The binder covers a patch of β-strands and loops on a bacterial YdhG-like domain-containing protein, where aromatic side chains lie among charged ones. Every structure and binding outcome here is computed, not measured.

Target sequence: MALSALDDKSKVPDVKELKRVLGRSHEHWESLITFLKSEYEPLDQMWNFGGKNWGWSLRLKQKKRTVLYMTPCEGNILVGFVLGEKAVKAAHESALPKSVLTVIDKAKKYAEGRGVRIEVGNKKDCEVVKKLAAIKMNN

Starting binder, a 68-residue minibinder: GPSVEEGVMEVMFAVANGIPPSRAFFRRYGVTLADFREMKAIVIEADSLAEAAEKLEEVLRRVRRRNQ

Backbone model:
Amino acid sequence: MALSALDDKSKVPDVKELKRVLGRSHEHWESLITFLKSEYEPLDQMWNFGGKNWGWSLRLKQKKRTVLYMTPCEGNILVGFVLGEKAVKAAHESALPKSVLTVIDKAKKYAEGRGVRIEVGNKKDCEVVKKLAAIKMNN
Amino acid sequence: GPSVEEGVMEVMFAVANGIPPSRAFFRRYGVTLADFREMKAIVIEADSLAEAAEKLEEVLRRVRRRNQ
Repeated sequence: MALSALDDKSKVPDVKELKRVLGRSHEHWESLITFLKSEYEPLDQMWNFGGKNWGWSLRLKQKKRTVLYMTPCEGNILVGFVLGEKAVKAAHESALPKSVLTVIDKAKKYAEGRGVRIEVGNKKDCEVVKKLAAIKMNN
Repeated sequence: GPSVEEGVMEVMFAVANGIPPSRAFFRRYGVTLADFREMKAIVIEADSLAEAAEKLEEVLRRVRRRNQ
């Protein structure tokens, strides 16, 4: 079973399919997109197919710099960040939940940074995502 | 240098997230763009993560032999 609920490589995701798989969480998806478009203009949205095991995820970037990735899961959103070590240090100096800091600390370091994923099922989770986006983009 | 296992994990991470590989990645593993395209195709088409890992190991070992 793929991480993403949208796993047909022959069909790039569309709004109808997003509403279907996200259900009530679609409002959080739209809220985040609206926020990111406003904060990180110009914002490019690029769907990426990660293979049969990961499926489709949305990459959001300001020019050449990736802000975050959004993976539509069944009724939920998985938001991914790739954090450099400067951003990791800044995250520890911010008012993030301890559970989020633990996820960052346990994440494996790669050449591109640490991959961190945050589940979004409510407004509080959305605020964590917005804070992490600012930390990533300011560091 | 980096292990074959480490290279497998890094390729899977990059492909799963749509991360373009850096010049440091190419240098660290001694891979070319053609090698990466082959590895990406493996990850995209694999039915399981175990299958992907096995095939990526074969590519990375071949690259090491080529670079010796």

At the start, the binder's first helix lies against target Lys108, Tyr110, Ala111 and Trp54, and the following loop meets target Arg59 and Glu112. Its third and fourth helices reach the target stretch from Phe49 to Trp54. Each design changes the reference, meaning the best binder so far, and its changes are kept only if it becomes the new reference.

## Design 1

Q: With Met9 to Glu and Glu10 to Asn, is the binder predicted to outperform the starting reference?

A: Yes, and it becomes the reference. Both positions are in the first helix. Met9 only rests against target Lys108, whereas Glu9 adds a salt bridge to it and touches target Tyr110. Glu10 sits near the like charge of target Glu112, while neutral Asn10 hydrogen-bonds to that residue and keeps the bond to the target's Ala111 backbone. Better charge matching probably helps, though either change could be responsible.

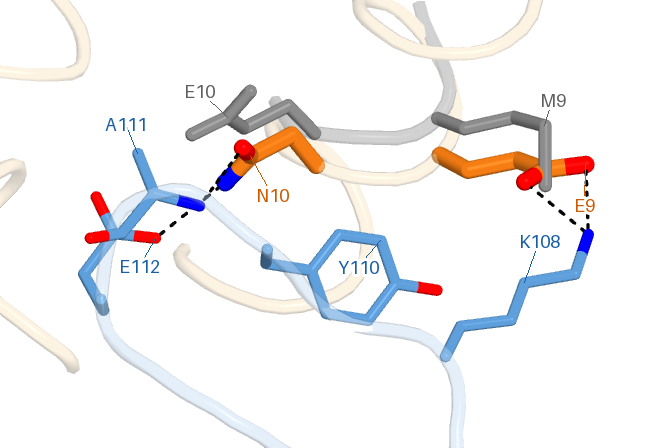
Met9 to Glu and Glu10 to Asn, with old side chains gray, new ones orange, and target Lys108, Tyr110, Ala111 and Glu112 blue. Throughout, dashed lines are the polar contacts of just the one model drawn; the description keeps to bonds found in a majority of the models.

## Design 2

Q: Do Met12 to Ile and Phe25 to Tyr represent a predicted improvement in binding?

A: No, a large regression. In the reference, Met12 lies against target Trp54, and Phe25, in the second helix, grazes target Ala111 and Glu112. The variant cannot be placed reliably. Branched isoleucine may fit the tryptophan poorly, or tyrosine's hydroxyl may lack room.

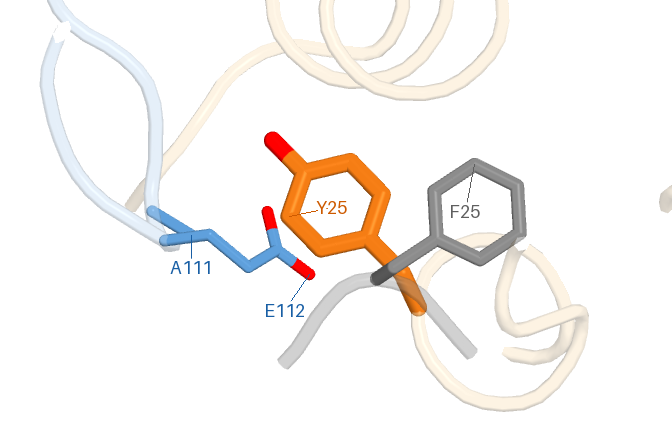
Phe25 to Tyr beside target Ala111 and Glu112.

## Design 3

Q: How does Ala14 to Leu affect the computed thermodynamic favourability of binding?

A: It goes up, making this the reference. Ala14, in the first helix, has no consistent target contact, but leucine reaches target Glu112, plausibly covering the nonpolar part of its side chain. Binder Val15 also gains contact with target Gly50, while binder Asn17 and Ile19 lose contact with target Tyr69 and Glu112, respectively.

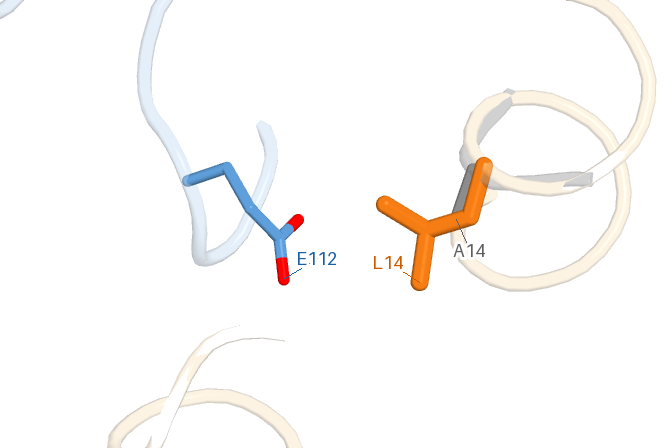
Ala14 to Leu beside target Glu112.

## Design 4

Q: Is predicted binding lower or higher after Glu6 to Asp and Leu49 to Val?

A: Higher, and both changes carry forward. Glu6 has no lasting target contact, while the shorter Asp6 forms a salt bridge with target Lys108. In the fourth helix, Val49 touches target Asn53 and Trp54 just as leucine does. The salt bridge is the more obvious explanation, but this pair does not isolate it.

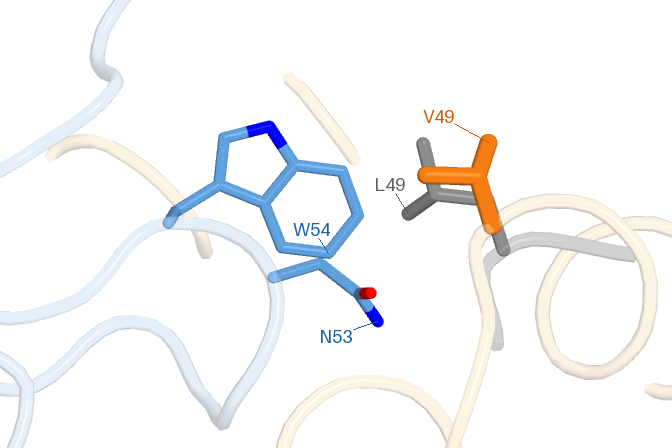
Leu49 to Val beside target Asn53 and Trp54.

## Design 5

Q: How would predicted binding shift if the binder took on Val43 to Met and Ala46 to Gln?

A: It would likely weaken greatly. Position 43, in the third helix, still contacts target Trp54, and loop position 46 keeps its backbone hydrogen bond to target Asn53. Binder Glu45 loses its salt bridge to target Lys9, and binder Asp47 gains a backbone bond to target Asn53. These small shifts do not readily explain so large a loss.

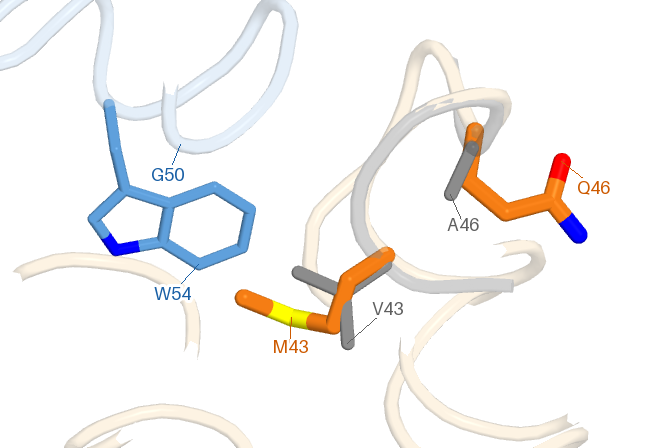
Val43 to Met and Ala46 to Gln near target Gly50 and Trp54.

## Design 6

Q: With Asp6 to Trp and Gly18 to Tyr, is the binder expected to outperform the reference?

A: No, it underperforms badly, and no dependable binding arrangement emerges. Tryptophan cannot reproduce Asp6's salt bridge to target Lys108. Gly18, in the loop after the first helix, skims target Asn48 and Arg59, where a ring may not fit. Either change could do the damage.

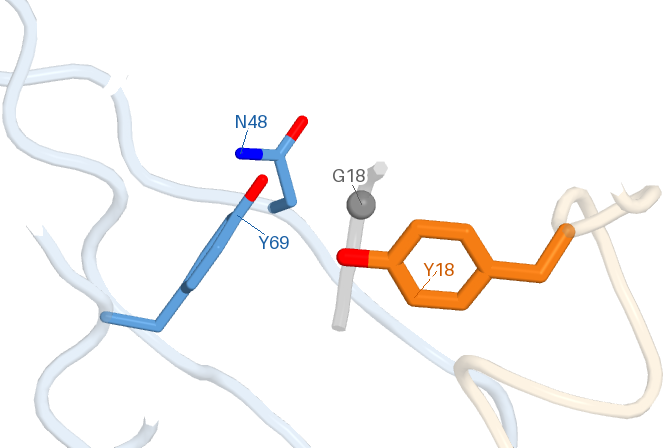
Gly18 to Tyr, overlaid on the reference pose, near target Asn48 and Tyr69.

## Design 7

Q: Does Leu14 to His represent an improvement in modelled binding?

A: No, a severe regression. Histidine keeps leucine's contact with target Glu112 and adds a hydrogen bond, but binder Asn10 loses its own bond to that glutamate. The two polar side chains may compete for one partner, whereas leucine leaves it available.

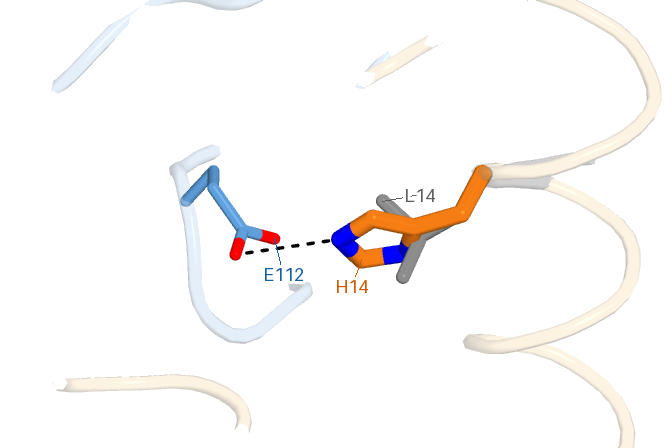
Leu14 to His beside target Glu112.

## Design 8

Q: How is the predicted favourability of binding affected by Gly18 to Ser?

A: It drops sharply. Glycine only brushes target Asn48 and Arg59, yet with serine the complex has no trustworthy model. This single change suggests that the loop needs glycine's small size or its freedom to adopt unusual backbone angles, which would also fit the Tyr18 result.

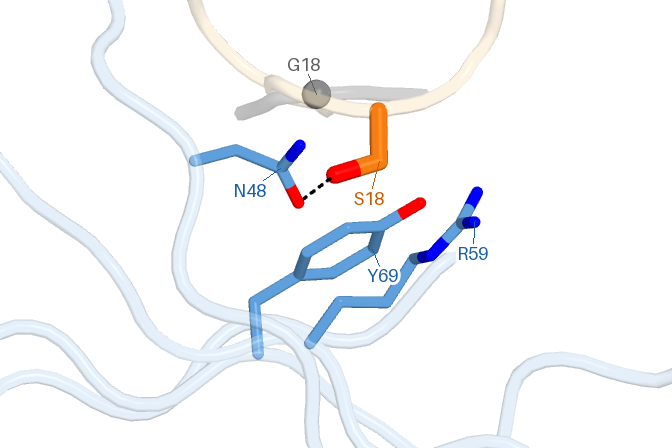
Gly18 to Ser near target Asn48, Arg59 and Tyr69.

## Design 9

Q: Is computed binding lower or higher after Asn10 to His and Leu14 to Ile?

A: Much lower, and the binder's placement becomes uncertain. In the reference, Asn10 hydrogen-bonds to target Ala111 and Glu112, and Leu14 leans on that same glutamate. A bulkier ring and an earlier side-chain branch could each disturb this arrangement.

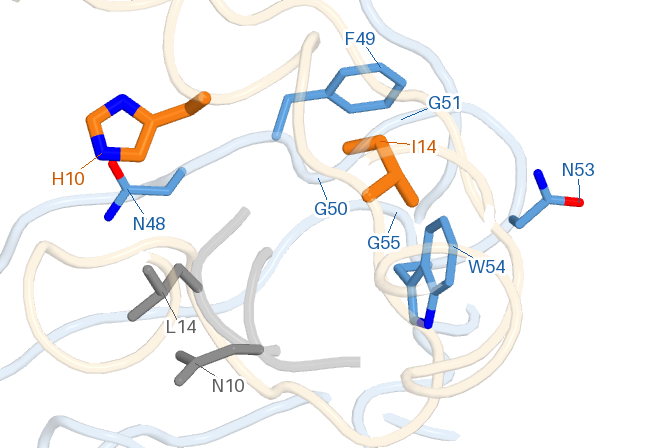
Asn10 to His and Leu14 to Ile, overlaid on the reference pose, with target residues including Asn48, Phe49 and Trp54.

## Design 10

Q: How would binding be expected to shift with Asn10 to Glu and Val43 to Ala?

A: It would likely weaken a great deal. Glu10 keeps the bond to the target's Ala111 backbone but trades the bond to target Glu112 for a like-charge encounter. Ala43 scarcely reaches target Trp54, which valine rests against. Repulsion and lost packing may both contribute.

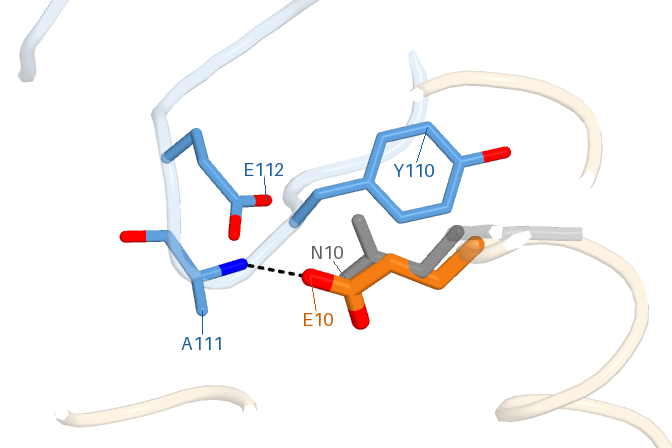
Asn10 to Glu beside target Tyr110, Ala111 and Glu112.

## Design 11

Q: With Ala24 to Glu and Ile44 to Leu, is the binder predicted to outperform the reference?

A: Yes, and it takes over as the reference. In the second helix, Glu24 settles against target Ala111, which alanine hardly reaches. In the third, Leu44 keeps isoleucine's contact with target Gly50 but not with Phe49. The backbones of binder Ala16 and Gly18 gain hydrogen bonds to target Asn48 and Arg59, respectively, suggesting that the pair seats the binder better.

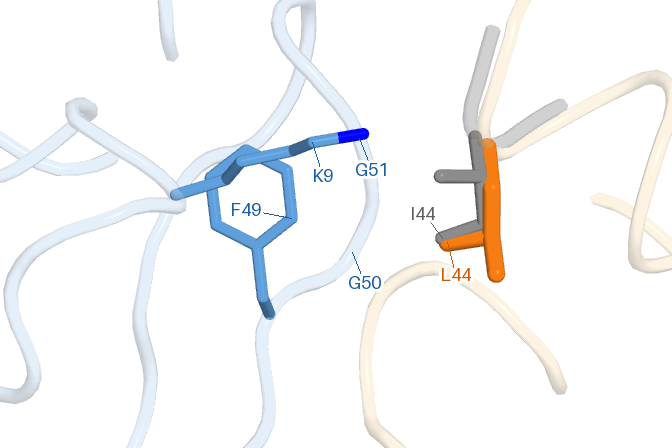
Ile44 to Leu near target Lys9, Phe49, Gly50 and Gly51.

## Design 12

Q: Does Ala50 to Pro represent a predicted improvement in binding?

A: No; it is about the same, so the reference stands. Neither residue has a steady hold on the target. Proline often disrupts helices but may be tolerated this near the start of the fourth.

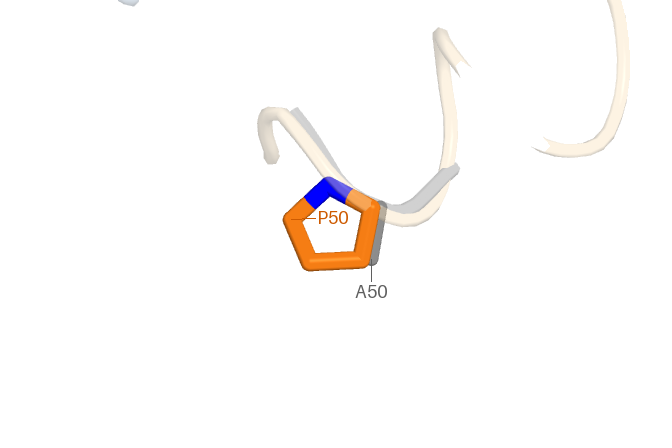
Ala50 to Pro, with no target residue close enough to draw.

## Design 13

Q: How does Ser22 to Trp affect the modelled favourability of binding?

A: It falls steeply. This loop serine hydrogen-bonds to target Glu112 through both backbone and side chain. Tryptophan keeps the backbone bond and the packing but loses the side-chain bond, so bulk apparently cannot replace a well-placed hydroxyl.

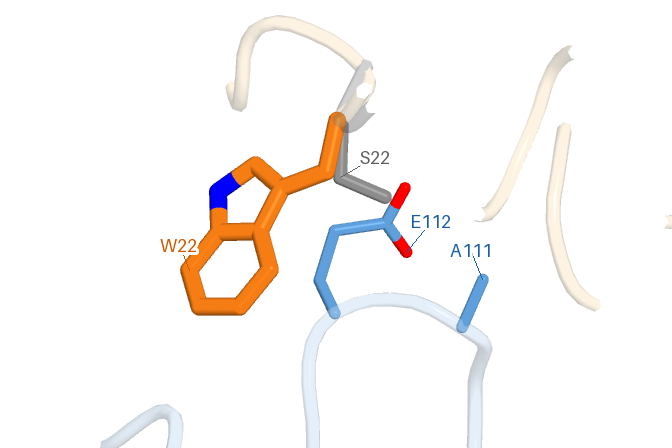
Ser22 to Trp beside target Ala111 and Glu112.

## Design 14

Q: Is predicted binding lower or higher after Glu5 to Arg and Val49 to Leu?

A: Neither; it is essentially the same, and the reference stays. Position 5 makes no regular target contact with either charge. Leu49 covers target Asn53 and Trp54 as valine does, hinting that Design 4 owes more to Asp6.

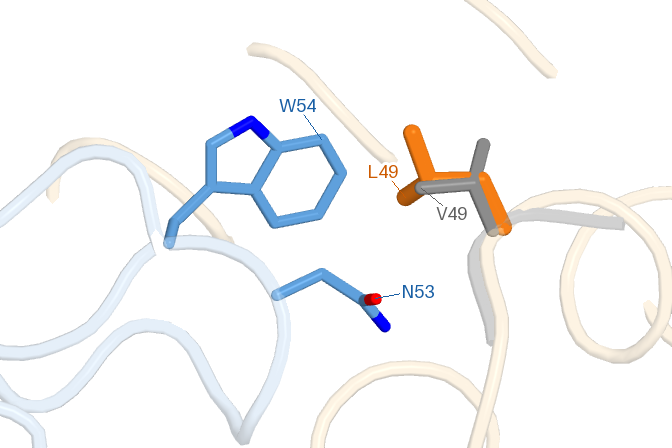
Val49 to Leu beside target Asn53 and Trp54.

## Design 15

Q: How would computed binding shift with Glu24 to Asp and Phe25 to Asp?

A: It would likely weaken drastically, with no credible bound structure. In the reference, Glu24 contacts target Ala111, while Phe25 lightly touches Ala111 and Glu112. Asp25 would bring negative charge near that glutamate and remove a ring that may support the binder's fold.

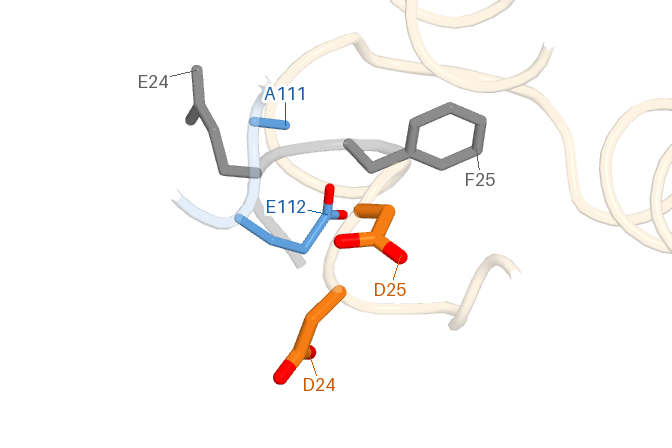
Glu24 to Asp and Phe25 to Asp, overlaid on the reference pose, near target Ala111 and Glu112.

## Design 16

Q: Is the Ser22 to Arg variant expected to outperform the reference?

A: No, it falls far short. Despite its complementary charge, arginine forms no salt bridge with target Glu112. Like tryptophan, it keeps the backbone bond and packing but loses serine's side-chain bond. Binder Val15 also loses a backbone bond to target Asn48. Small size and hydroxyl placement seem to matter more here than charge.

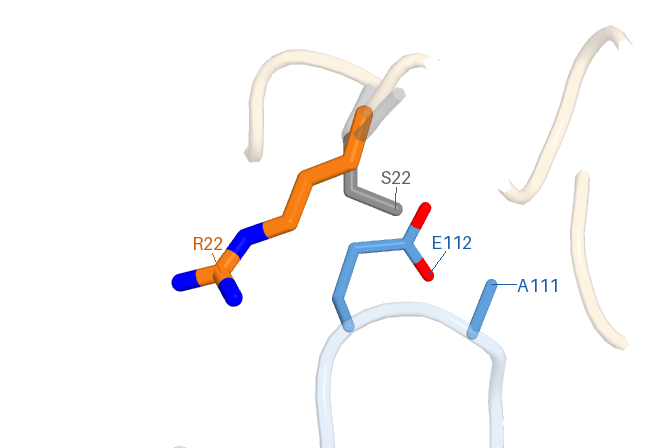
Ser22 to Arg beside target Ala111 and Glu112.

## Design 17

Q: Do Glu24 to Asp and Asp47 to Gln represent an improvement in predicted binding?

A: No, a regression. The shorter Asp24 nearly loses contact with target Ala111, and in the loop before the fourth helix, Gln47 replaces a salt bridge to target Lys52 with a hydrogen bond. Either could cost something. The milder loss suggests that Asp25 contributes to the larger one in Design 15.

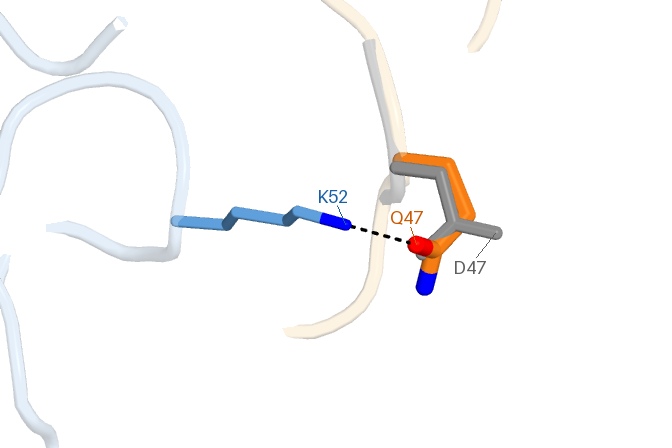
Asp47 to Gln beside target Lys52.

## Design 18

Q: How is the computed favourability of binding affected by Phe25 to Ala and Val49 to Ala?

A: It goes down markedly. Ala49 loses target Trp54 and only skims Asn53, while Ala25 retains just a faint touch on target Glu112. Binder Asn10 and Arg28 also lose their contacts with target Ala111. Removing nonpolar bulk may loosen both regions.

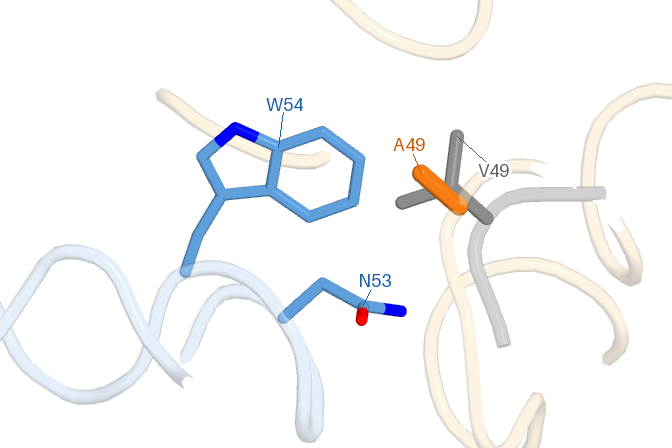
Val49 to Ala beside target Asn53 and Trp54.

## Design 19

Q: Is modelled binding lower or higher after Asp47 to Gln and Val49 to Asn?

A: Lower. Gln47 again swaps the salt bridge to target Lys52 for a hydrogen bond, and polar Asn49 keeps target Asn53 but loses Trp54. Backbone bonds from binder Val15 and Ala46 to target Asn48 and Asn53 also disappear. Sharing a loss with Design 17 casts suspicion on Gln47, without isolating it.

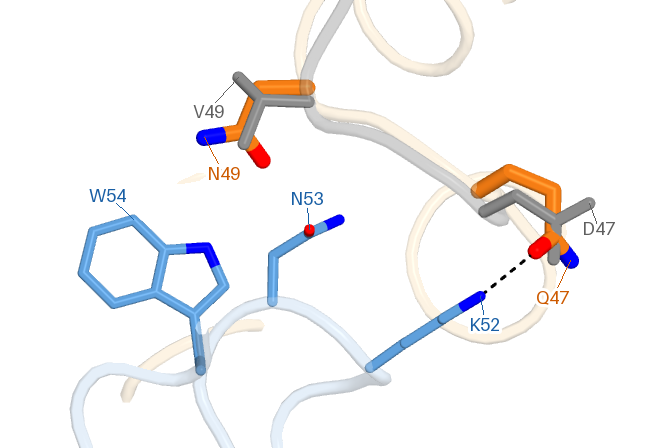
Asp47 to Gln and Val49 to Asn near target Lys52, Asn53 and Trp54.

## The resulting binder

Design 11 is the best overall, predicted to bind far better than the start, with a confidently modelled interface. It carries Glu6 to Asp, Met9 to Glu, Glu10 to Asn, Ala14 to Leu, Ala24 to Glu, Ile44 to Leu and Leu49 to Val.

Final binder: GPSVEDGVENVMFLVANGIPPSREFFRRYGVTLADFREMKAIVLEADSVAEAAEKLEEVLRRVRRRNQ

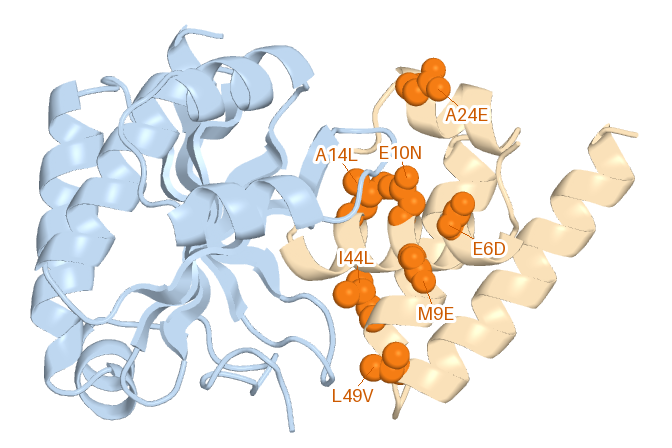
The final complex, with the target pale blue, the binder pale orange, and side chains that differ from the start as orange spheres.

## What this target wants

The predictions favor acidic side chains facing the target's lysines: binder Asp6 and Glu9 at Lys108, and Asp47 at Lys52. Around target Glu112 they favor compact, neutral hydrogen-bond donors, binder Asn10 and Ser22, with nonpolar Leu14 alongside.

Target Trp54 appears to want nonpolar cover from binder Met12, Ala16, Val43 and either valine or leucine at 49. Binder Phe13, never varied, rests on target Val82, Tyr110 and Gly115. Glu24 against target Ala111 and Leu44 against target Gly50 are favored as a pair.

The clearest changes to avoid in the binder, each tested alone, are histidine at 14, serine in place of Gly18, and tryptophan or arginine at 22. Evidence from paired changes also argues against acid at 10, replacing Phe25, neutralizing Asp47, and alanine at 43 or 49. Positions 5 and 50, which lack steady target contacts, appear tolerant of the changes tried.